# Antibody Fv mutants at a helical surface of ribosomal protein uS15

A helix-borne lysine, met by a glutamate, a tryptophan and a methionine of the starting antibody, marked the binding site on uS15, a small ribosomal subunit protein from Escherichia coli. All structures and binding effects described here were computed, and none was measured.

Target sequence: MSLSTEATAKIVSEFGRDANDTGSTEVQVALLTAQINHLQGHFAEHKKDHHSRRGLLRMVSQRRKLLDYLKRKDVARYTQLIERLGLRR

Starting Fv: VH: QVQLVQSGAEVKKPGASVKVSCKAFGYTFTLHTIHWVRQAPGQGLEWVGWIIAKNGKTNYAQKFQGRVTMTRDTSISTAYMELSRLRSDDTAVYYCAREYMVTLAFDIWGQGTMVTVSS VL: DIQMTQSPSSVSASVGDRVTIACRASESISMYLNWYQQRPGKAPQLLIYAASNLQSGVPSRFSGSGSGTDFTLTINSLQPEDFATYYCQQTLRSPWTFGGGTKLEIK

Co-folded model of the target and the binder:
């Protein structure tokens, strides 16, 4: 289940360092977070959809790896990102 | 604490314009999108449009295209909605709301601004 | 535009009841569906995002379900503060249309 075209464009615009920044760590984490949020509801309703479940687990793992990378590289960017995404406790 | 504070109530005549402000507190204004939603007395919610605080890009419901202008001033963390050529059926409470981008949902709402259009 | 139809338009219930509110989209909106609560004289408040995710601070008696075109908000063990109007909203595509609302009244 992929994000809508509108949601994707807005996330790239908001989280990118410029309008064409589609590959930055922040954009990738934000897109993954939006996808995870929208896919989680699917599993509450369709617990036997194993293909989508494997996709969710891969996205969660990928997001963790990207966040770990960003934290090592630039703790200020990491801190802002997790606050913005609501991942901070 | 995170909040959106809107300007006070307005009374306008048909044909006039109104500009409603929405000031953000407690979060970094440029990291989120502001939406505007209106509610006529006794009626439901109607989406007007959004503005991306970072770059000022907008998207308006077709019903308001040509009459609504959304702007922002990042130096004072404030968004604005201006509605022109007012009609009596524009009488409503106008809300600003923050979109939390990765949820695509409005997690913080302003208190609302009543705009009354009467002759 | 994607139309959102809520049913019922109003419901009377007692404290402790289980209440369900339905929302139907005119085309598939996947999981792009939010639920809001609006108490009289107040701004709406977010309850559920992405069809089933409970917003932080919202009591666990609220739950959302559905995907595609048919969605349900459920309130288990209704409390006095739950008497309000409830709105669904799609966020798949602009305009981000709301349902007409369901007014929940005390019996």
């Amino acid at each position: 289940m992929s994000l809508s075209t509108e949601a994707t464009a807005k996330i790239v615009s908001e989280f990118g360092r410029d309008a064409n920044d589609t590959g930055s760590t922040e954009v990738q984490v934000a897109l993954l977070t939006a996808q995870i949020n929208h896919l989680q509801g699917h599993f509450a309703e369709h617990k036997k959809d194993h293909h989508s479940r494997r996709g969710l687990l891969r996205m969660v793992s990928q997001r963790r790896k990207l966040l770990d990378y960003l934290k090592r590289k630039d703790v200020a960017r990491y801190t802002q990102l997790i606050e913005r995404l609501g991942l901070r406790r | 604490q995170v909040q959106l504070v809107q300007s006070g109530a307005e009374v306008k005549k048909p044909g006039a314009s109104v500009k409603v402000s929405c000031k953000a507190f407690g979060y970094t204004f440029t990291l989120h999108t502001i939406h505007w939603v209106r509610q006529a007395p006794g009626q439901g919610l109607e989406w007007v449009g959004w503005i991306i605080a970072k770059n000022g890009k907008t998207n308006y419901a077709q019903k308001f295209q040509g009459r609504v202008t959304m702007t922002r001033d990042t130096s004072i963390s404030t968004a604005y909605m201006e509605l022109s050529r007012l009609r009596s059926d524009d009488t409503a409470v106008y809300y600003c709301a923050r979109e939390y981008m990765v949820t695509l949902a409005f997690d913080i709402w302003g208190q609302g601004t009543m705009v009354t259009v009467s002759s | 535009d994607i139309q959102m139809t809520q049913s019922p338009s109003s419901v009377s219930a007692s404290v402790g009841d289980r209440v369900t509110i339905a929302c139907r989209a005119s085309e598939s909106i996947s999981m792009y569906l939010n639920w809001y609560q609006q108490r009289p004289g107040k701004a709406p408040q977010l309850l559920i995002y992405a069809a089933s995710n409970l917003q932080s601070g919202v009591p666990s008696r609220f739950s959302g379900s559905g995907s595609g075109t048919d969605f349900t908000l459920t309130i288990n063990s209704l409390q006095p503060e739950d008497f309000a109007t409830y709105y669904c909203q799609q966020t798949l595509r602009s305009p981000w249309t709301f349902g007409g609302g369901t007014k929940l009244e005390i019996k």

The prefixes H: and L: denote the binder's heavy and light chains, and unprefixed residues belong to the target. Numbering is sequential along each chain and follows no antibody scheme. Each mutant was made from, and compared with, the current lead, initially the starting Fv.

## CDR-H3 and the light-chain loops

Per the model, H:Y100S with L:A50V probably lowered affinity for the target. In CDR-H3, H:Y100 had hydrogen-bonded to the backbone of R84 and G86 and rested against L85, while L:A50 in CDR-L2 lay against H38. The mutant could not be placed reliably, so the effects of removing the ring and enlarging the alanine remained unresolved.

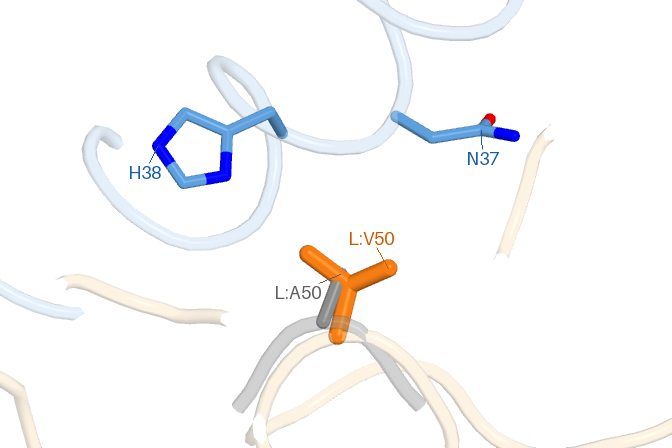
L:A50V beside N37 and H38, with the old side chain in gray, the new one in orange and target residues in blue. Throughout, dashed lines are the polar contacts of just the one model drawn; only those that persist from model to model count as bonds in the text.

Variant H:V102Q/L:S52T was predicted to be affinity-lowering. H:V102 had occupied a largely nonpolar patch formed by F15, A30, T33, A34 and L85, whereas L:S52 only grazed G41. No dependable structure emerged, but a longer, polar glutamine plausibly suited that patch poorly.

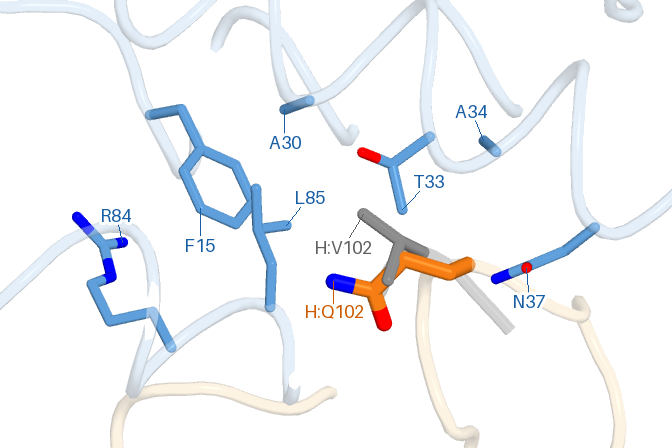
H:V102Q among F15, A30, T33, A34 and L85.

The L:S52R/L:S94G mutant was expected to show weaker binding than the current lead. L:S52 was peripheral, but L:S94 in CDR-L3 had hydrogen-bonded to E6 through both backbone and side chain. Glycine removes the hydroxyl and loosens the backbone, although without a trustworthy pose the bulky arginine could not be excluded as the cause.

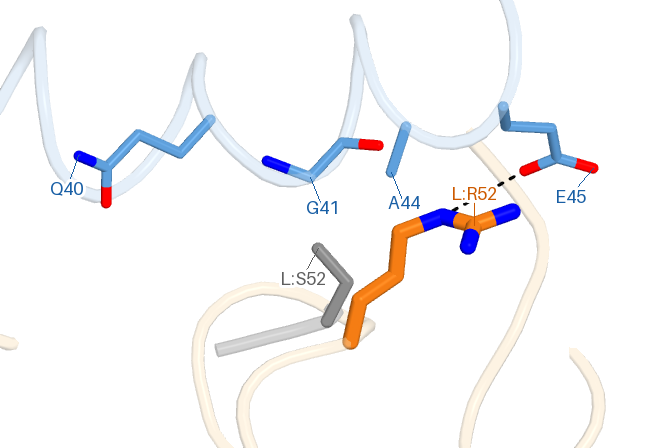
L:S52R near Q40, G41, A44 and E45.

H:E99K and L:R93N, when placed in the current lead, shifted predicted binding very unfavorably. H:E99 in CDR-H3 had formed a salt bridge with K10, while L:R93 scarcely reached E6. The mutant's placement was uncertain, but turning attraction to K10 into repulsion offered a likely explanation.

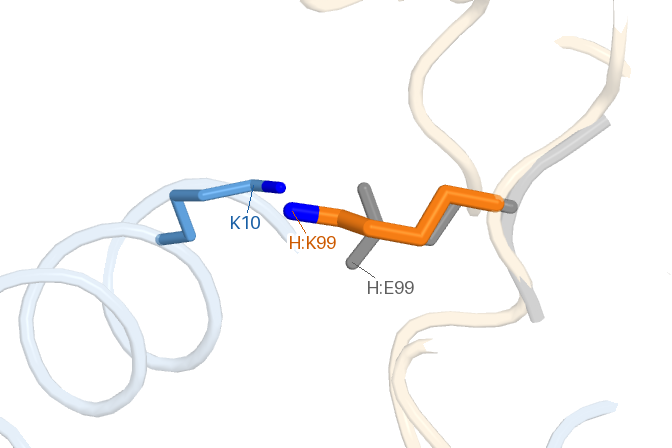
H:E99K beside K10, with the mutant laid onto the earlier design's pose.

## CDR-H1 and the helix bearing R84

With H:L31I, the binder was expected to bind less tightly. H:L31 had lain against Q80 and R84, with a hydrogen bond from its backbone to R84. The mutant gave no reliable pose. Isoleucine matches leucine in size but branches next to the backbone, suggesting that shape mattered here beyond hydrophobicity.

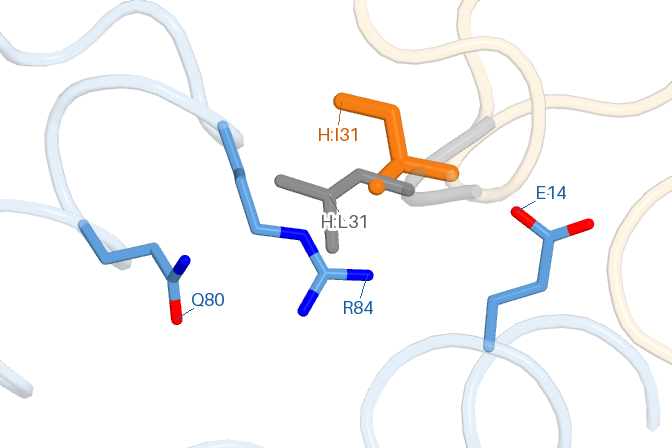
H:L31I with E14, Q80 and R84.

According to the model, H:L31V with H:H32Y probably caused a large drop in affinity. Valine again put a β-branch at the position facing Q80 and R84, and tyrosine enlarged a neighbor that had only brushed R84. Either could have disturbed the loop, but no credible complex was available to distinguish them. The starting Fv remained the current lead.

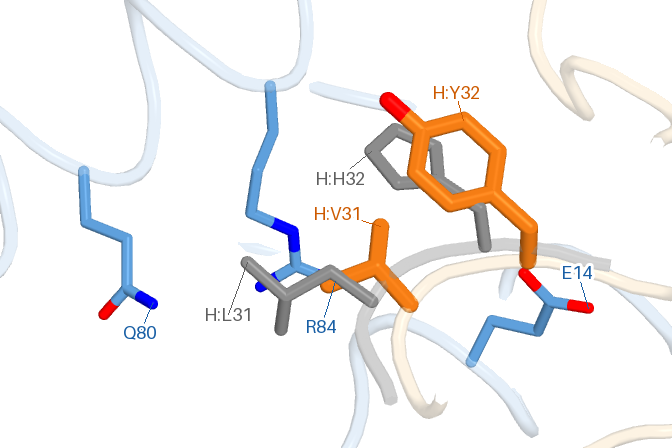
H:L31V and H:H32Y with E14, Q80 and R84.

## CDR-L1 and H38

Variant L:M31N was computationally annotated as affinity-enhancing. The methionine had touched M1 and G41, whereas the asparagine settled against H38 and hydrogen-bonded to both its backbone and its side chain. A short amide apparently suited this polar spot, even though H:L104 moved its contact from H38 to K10 and hydrogen bonds from L:S94 and L:W96 to E6 were lost. This mutant became the current lead.

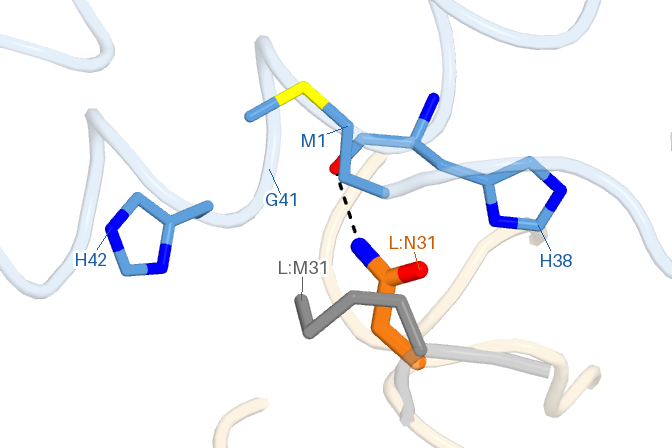
L:M31N among M1, H38, G41 and H42.

## Heavy-chain contacts with E14 and R84

The H:L31F/H:M101T mutant was predicted to show stronger binding than the current lead. H:F31 lay against Q80 and R84, where leucine had contacted E83 and R84 and made a backbone hydrogen bond. In the current lead's model, H:M101 had merely skimmed N37, L85 and G86, whereas threonine nestled against K10, I11 and E14 and hydrogen-bonded to E14. The compact polar residue may have seated CDR-H3 better, but its contribution was not isolated. Both mutations were carried forward.

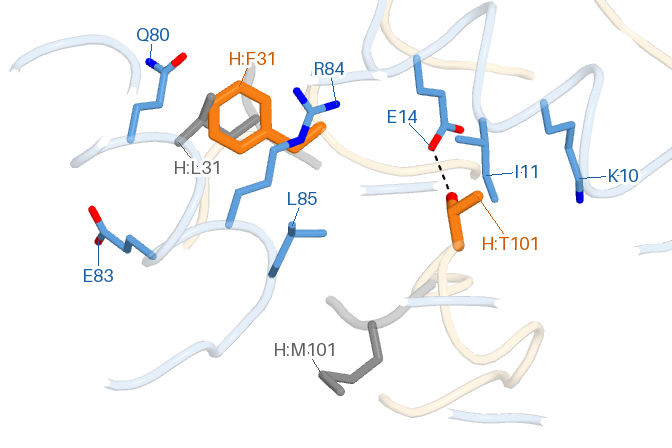
H:L31F and H:M101T with K10, I11, E14, Q80, E83 and R84.

## CDR-L2 and CDR-H2

L:S52N, when placed in the current lead, left modelled binding about where it was. Serine had hardly reached G41, while asparagine contacted it and hydrogen-bonded to its backbone. At the rim, such a bond may simply replace one with water. The mutation was not retained.

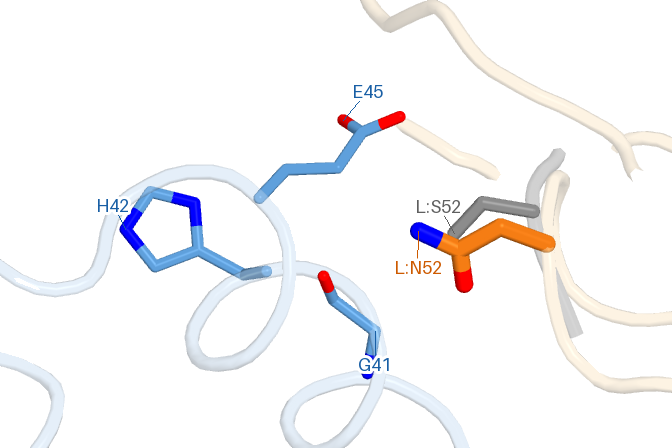
L:S52N near G41, H42 and E45.

With H:I52N, the Fv was expected to bind less tightly. Isoleucine had sat loosely beside K10, S13 and E14, and asparagine added a hydrogen bond to S13. Other contacts shifted both ways, including loss of the bond from the H:T33 backbone to E14. The contacts did not clearly explain the decline, and isoleucine was kept.

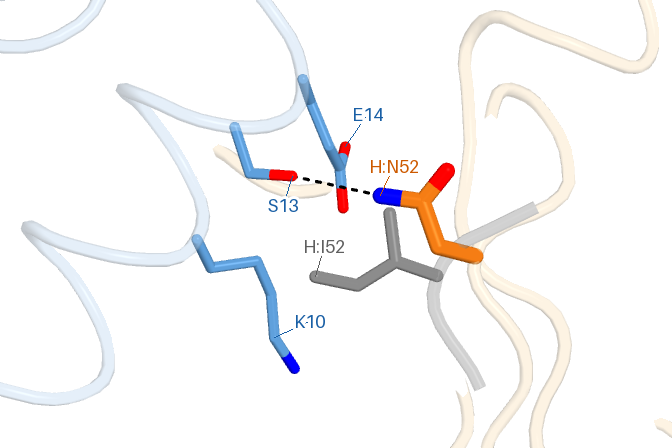
H:I52N beside K10, S13 and E14.

## The target's N-terminal segment

Per the model, L:S30R with L:W96Y probably did not alter affinity appreciably. L:R30 hydrogen-bonded to the S2 backbone, where serine had only grazed M1. L:W96 had bonded to E6 and leaned on K10, and tyrosine hydrogen-bonded to both, although H:W50 lost its bond to E6. One polar aromatic residue seemed able to replace another. Neither mutation was adopted.

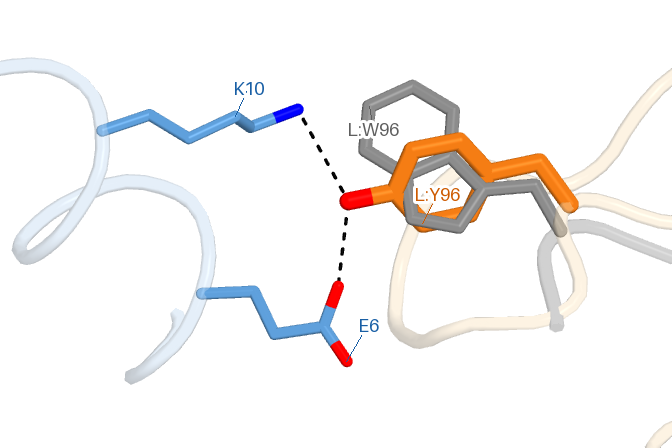
L:W96Y with E6 and K10.

Variant H:N55H/L:W96V was classed by the model as affinity-lowering. Histidine in CDR-H2 turned a marginal contact with S13 into a hydrogen bond, but L:V96 made no persistent target contact. Unlike tryptophan or tyrosine, valine lacks the reach and polar group to engage E6 and K10, which may have outweighed the new bond. The current lead was unchanged.

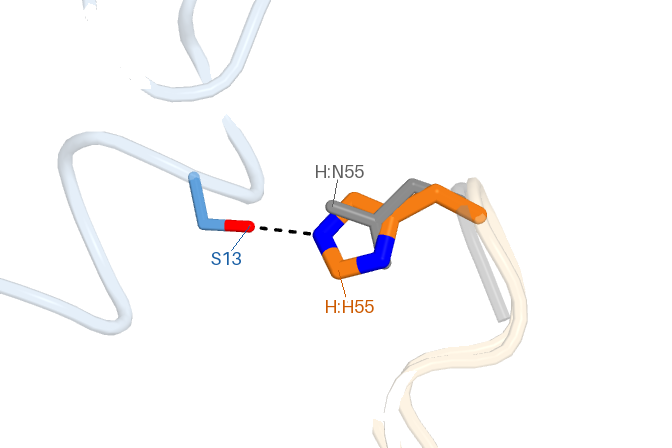
H:N55H beside S13.

## The rim at N37

The L:N53V mutant was predicted to bind on par with the current lead. Asparagine in CDR-L2 had hydrogen-bonded to the N37 backbone, whereas valine only brushed N37 and G41. That bond therefore appeared to contribute little net stability. The mutation was not carried forward.

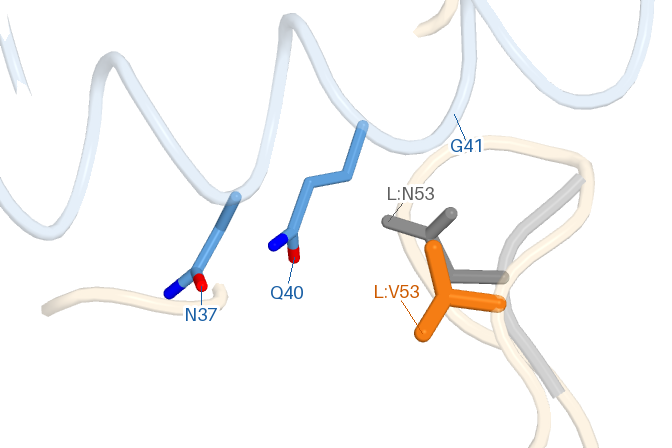
L:N53V near N37, Q40 and G41.

## The R84 patch and the E6–K10 face

H:F31W and H:Y100R, when placed in the current lead, shifted computed binding favorably. Tryptophan kept the contacts with Q80 and R84, extended to E83 and regained the backbone hydrogen bond to R84. H:R100 gave up tyrosine's bond to the R84 backbone and found no stable partner. Elsewhere, H:T33, H:N55 and H:N59 gained hydrogen bonds while some other contacts lapsed. The broader indole ring was a plausible contributor, though neither mutation was tested alone. Both entered the current lead.

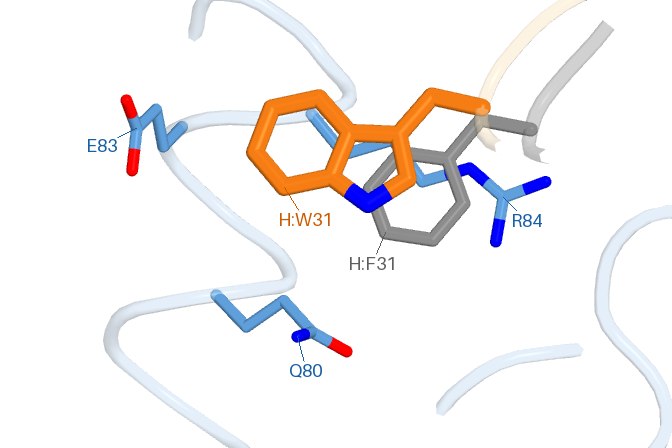
H:F31W with Q80, E83 and R84.

With H:W50E and L:S94Y, the binder was expected to bind less tightly. In CDR-H2, glutamate replaced tryptophan's packing against K10 with a salt bridge. L:Y94 lay against E6 and bonded to K10, but lost serine's hydrogen bonds to E6. The bonds from H:W31 to R84 and from H:T33 to K10 also disappeared, while contacts around E14 rearranged. The new charge pair may not have repaid these losses, and the mutant was set aside.

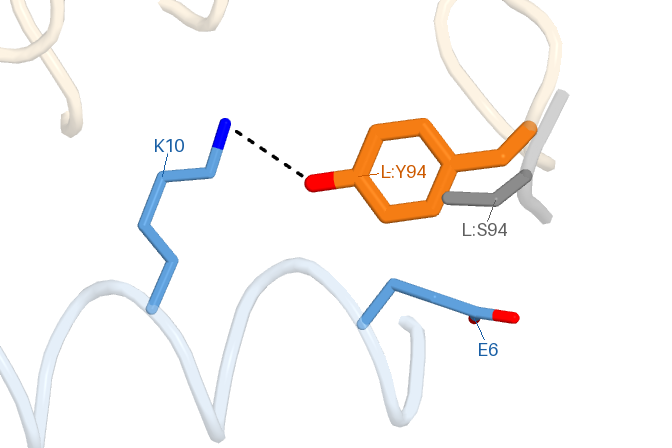
L:S94Y with E6 and K10.

## The interface as a whole

The best design carried H:L31W, H:Y100R, H:M101T and L:M31N relative to the start. Its predicted binding was far better than that of the starting Fv, and its interface was modelled with moderate confidence.

Final Fv: VH: QVQLVQSGAEVKKPGASVKVSCKAFGYTFTWHTIHWVRQAPGQGLEWVGWIIAKNGKTNYAQKFQGRVTMTRDTSISTAYMELSRLRSDDTAVYYCARERTVTLAFDIWGQGTMVTVSS VL: DIQMTQSPSSVSASVGDRVTIACRASESISNYLNWYQQRPGKAPQLLIYAASNLQSGVPSRFSGSGSGTDFTLTINSLQPEDFATYYCQQTLRSPWTFGGGTKLEIK

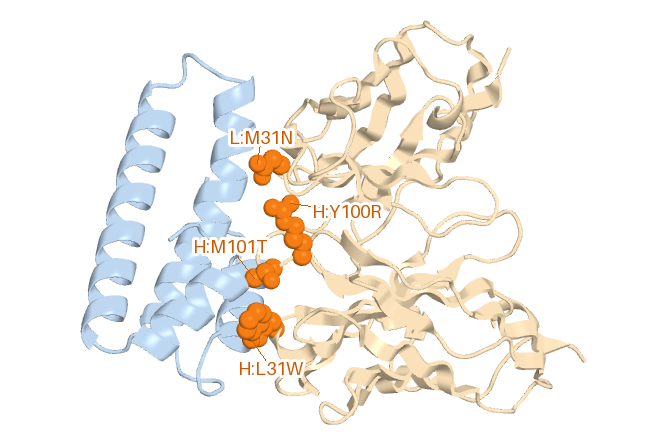
The final complex, with the target in pale blue, the binder in pale orange and side chains that differ from the start as orange spheres.

The predictions favored a broad aromatic residue at H:31 against Q80, E83 and R84, a compact hydrophobic one at H:102 in the patch around F15, and a short amide at L:31 to hydrogen-bond with H38. A small polar side chain appeared to suit H:101, although it was tested only in a pair and ultimately faced F15 and R84. Around E6, K10 and E14, the preferred designs kept an acid at H:99, tryptophan at H:50, isoleucine at H:52, serine at L:94 and a hydrogen-bonding aromatic residue at L:96. Adding or removing rim hydrogen bonds at L:52 and L:53 made little predicted difference.

Single mutants argued against β-branched isoleucine at H:31 and asparagine at H:52. With less certainty, paired mutations argued for avoiding a positive charge at H:99, a long polar side chain at H:102, replacement of the serine at L:94, and loss of the aromatic rings beside K10.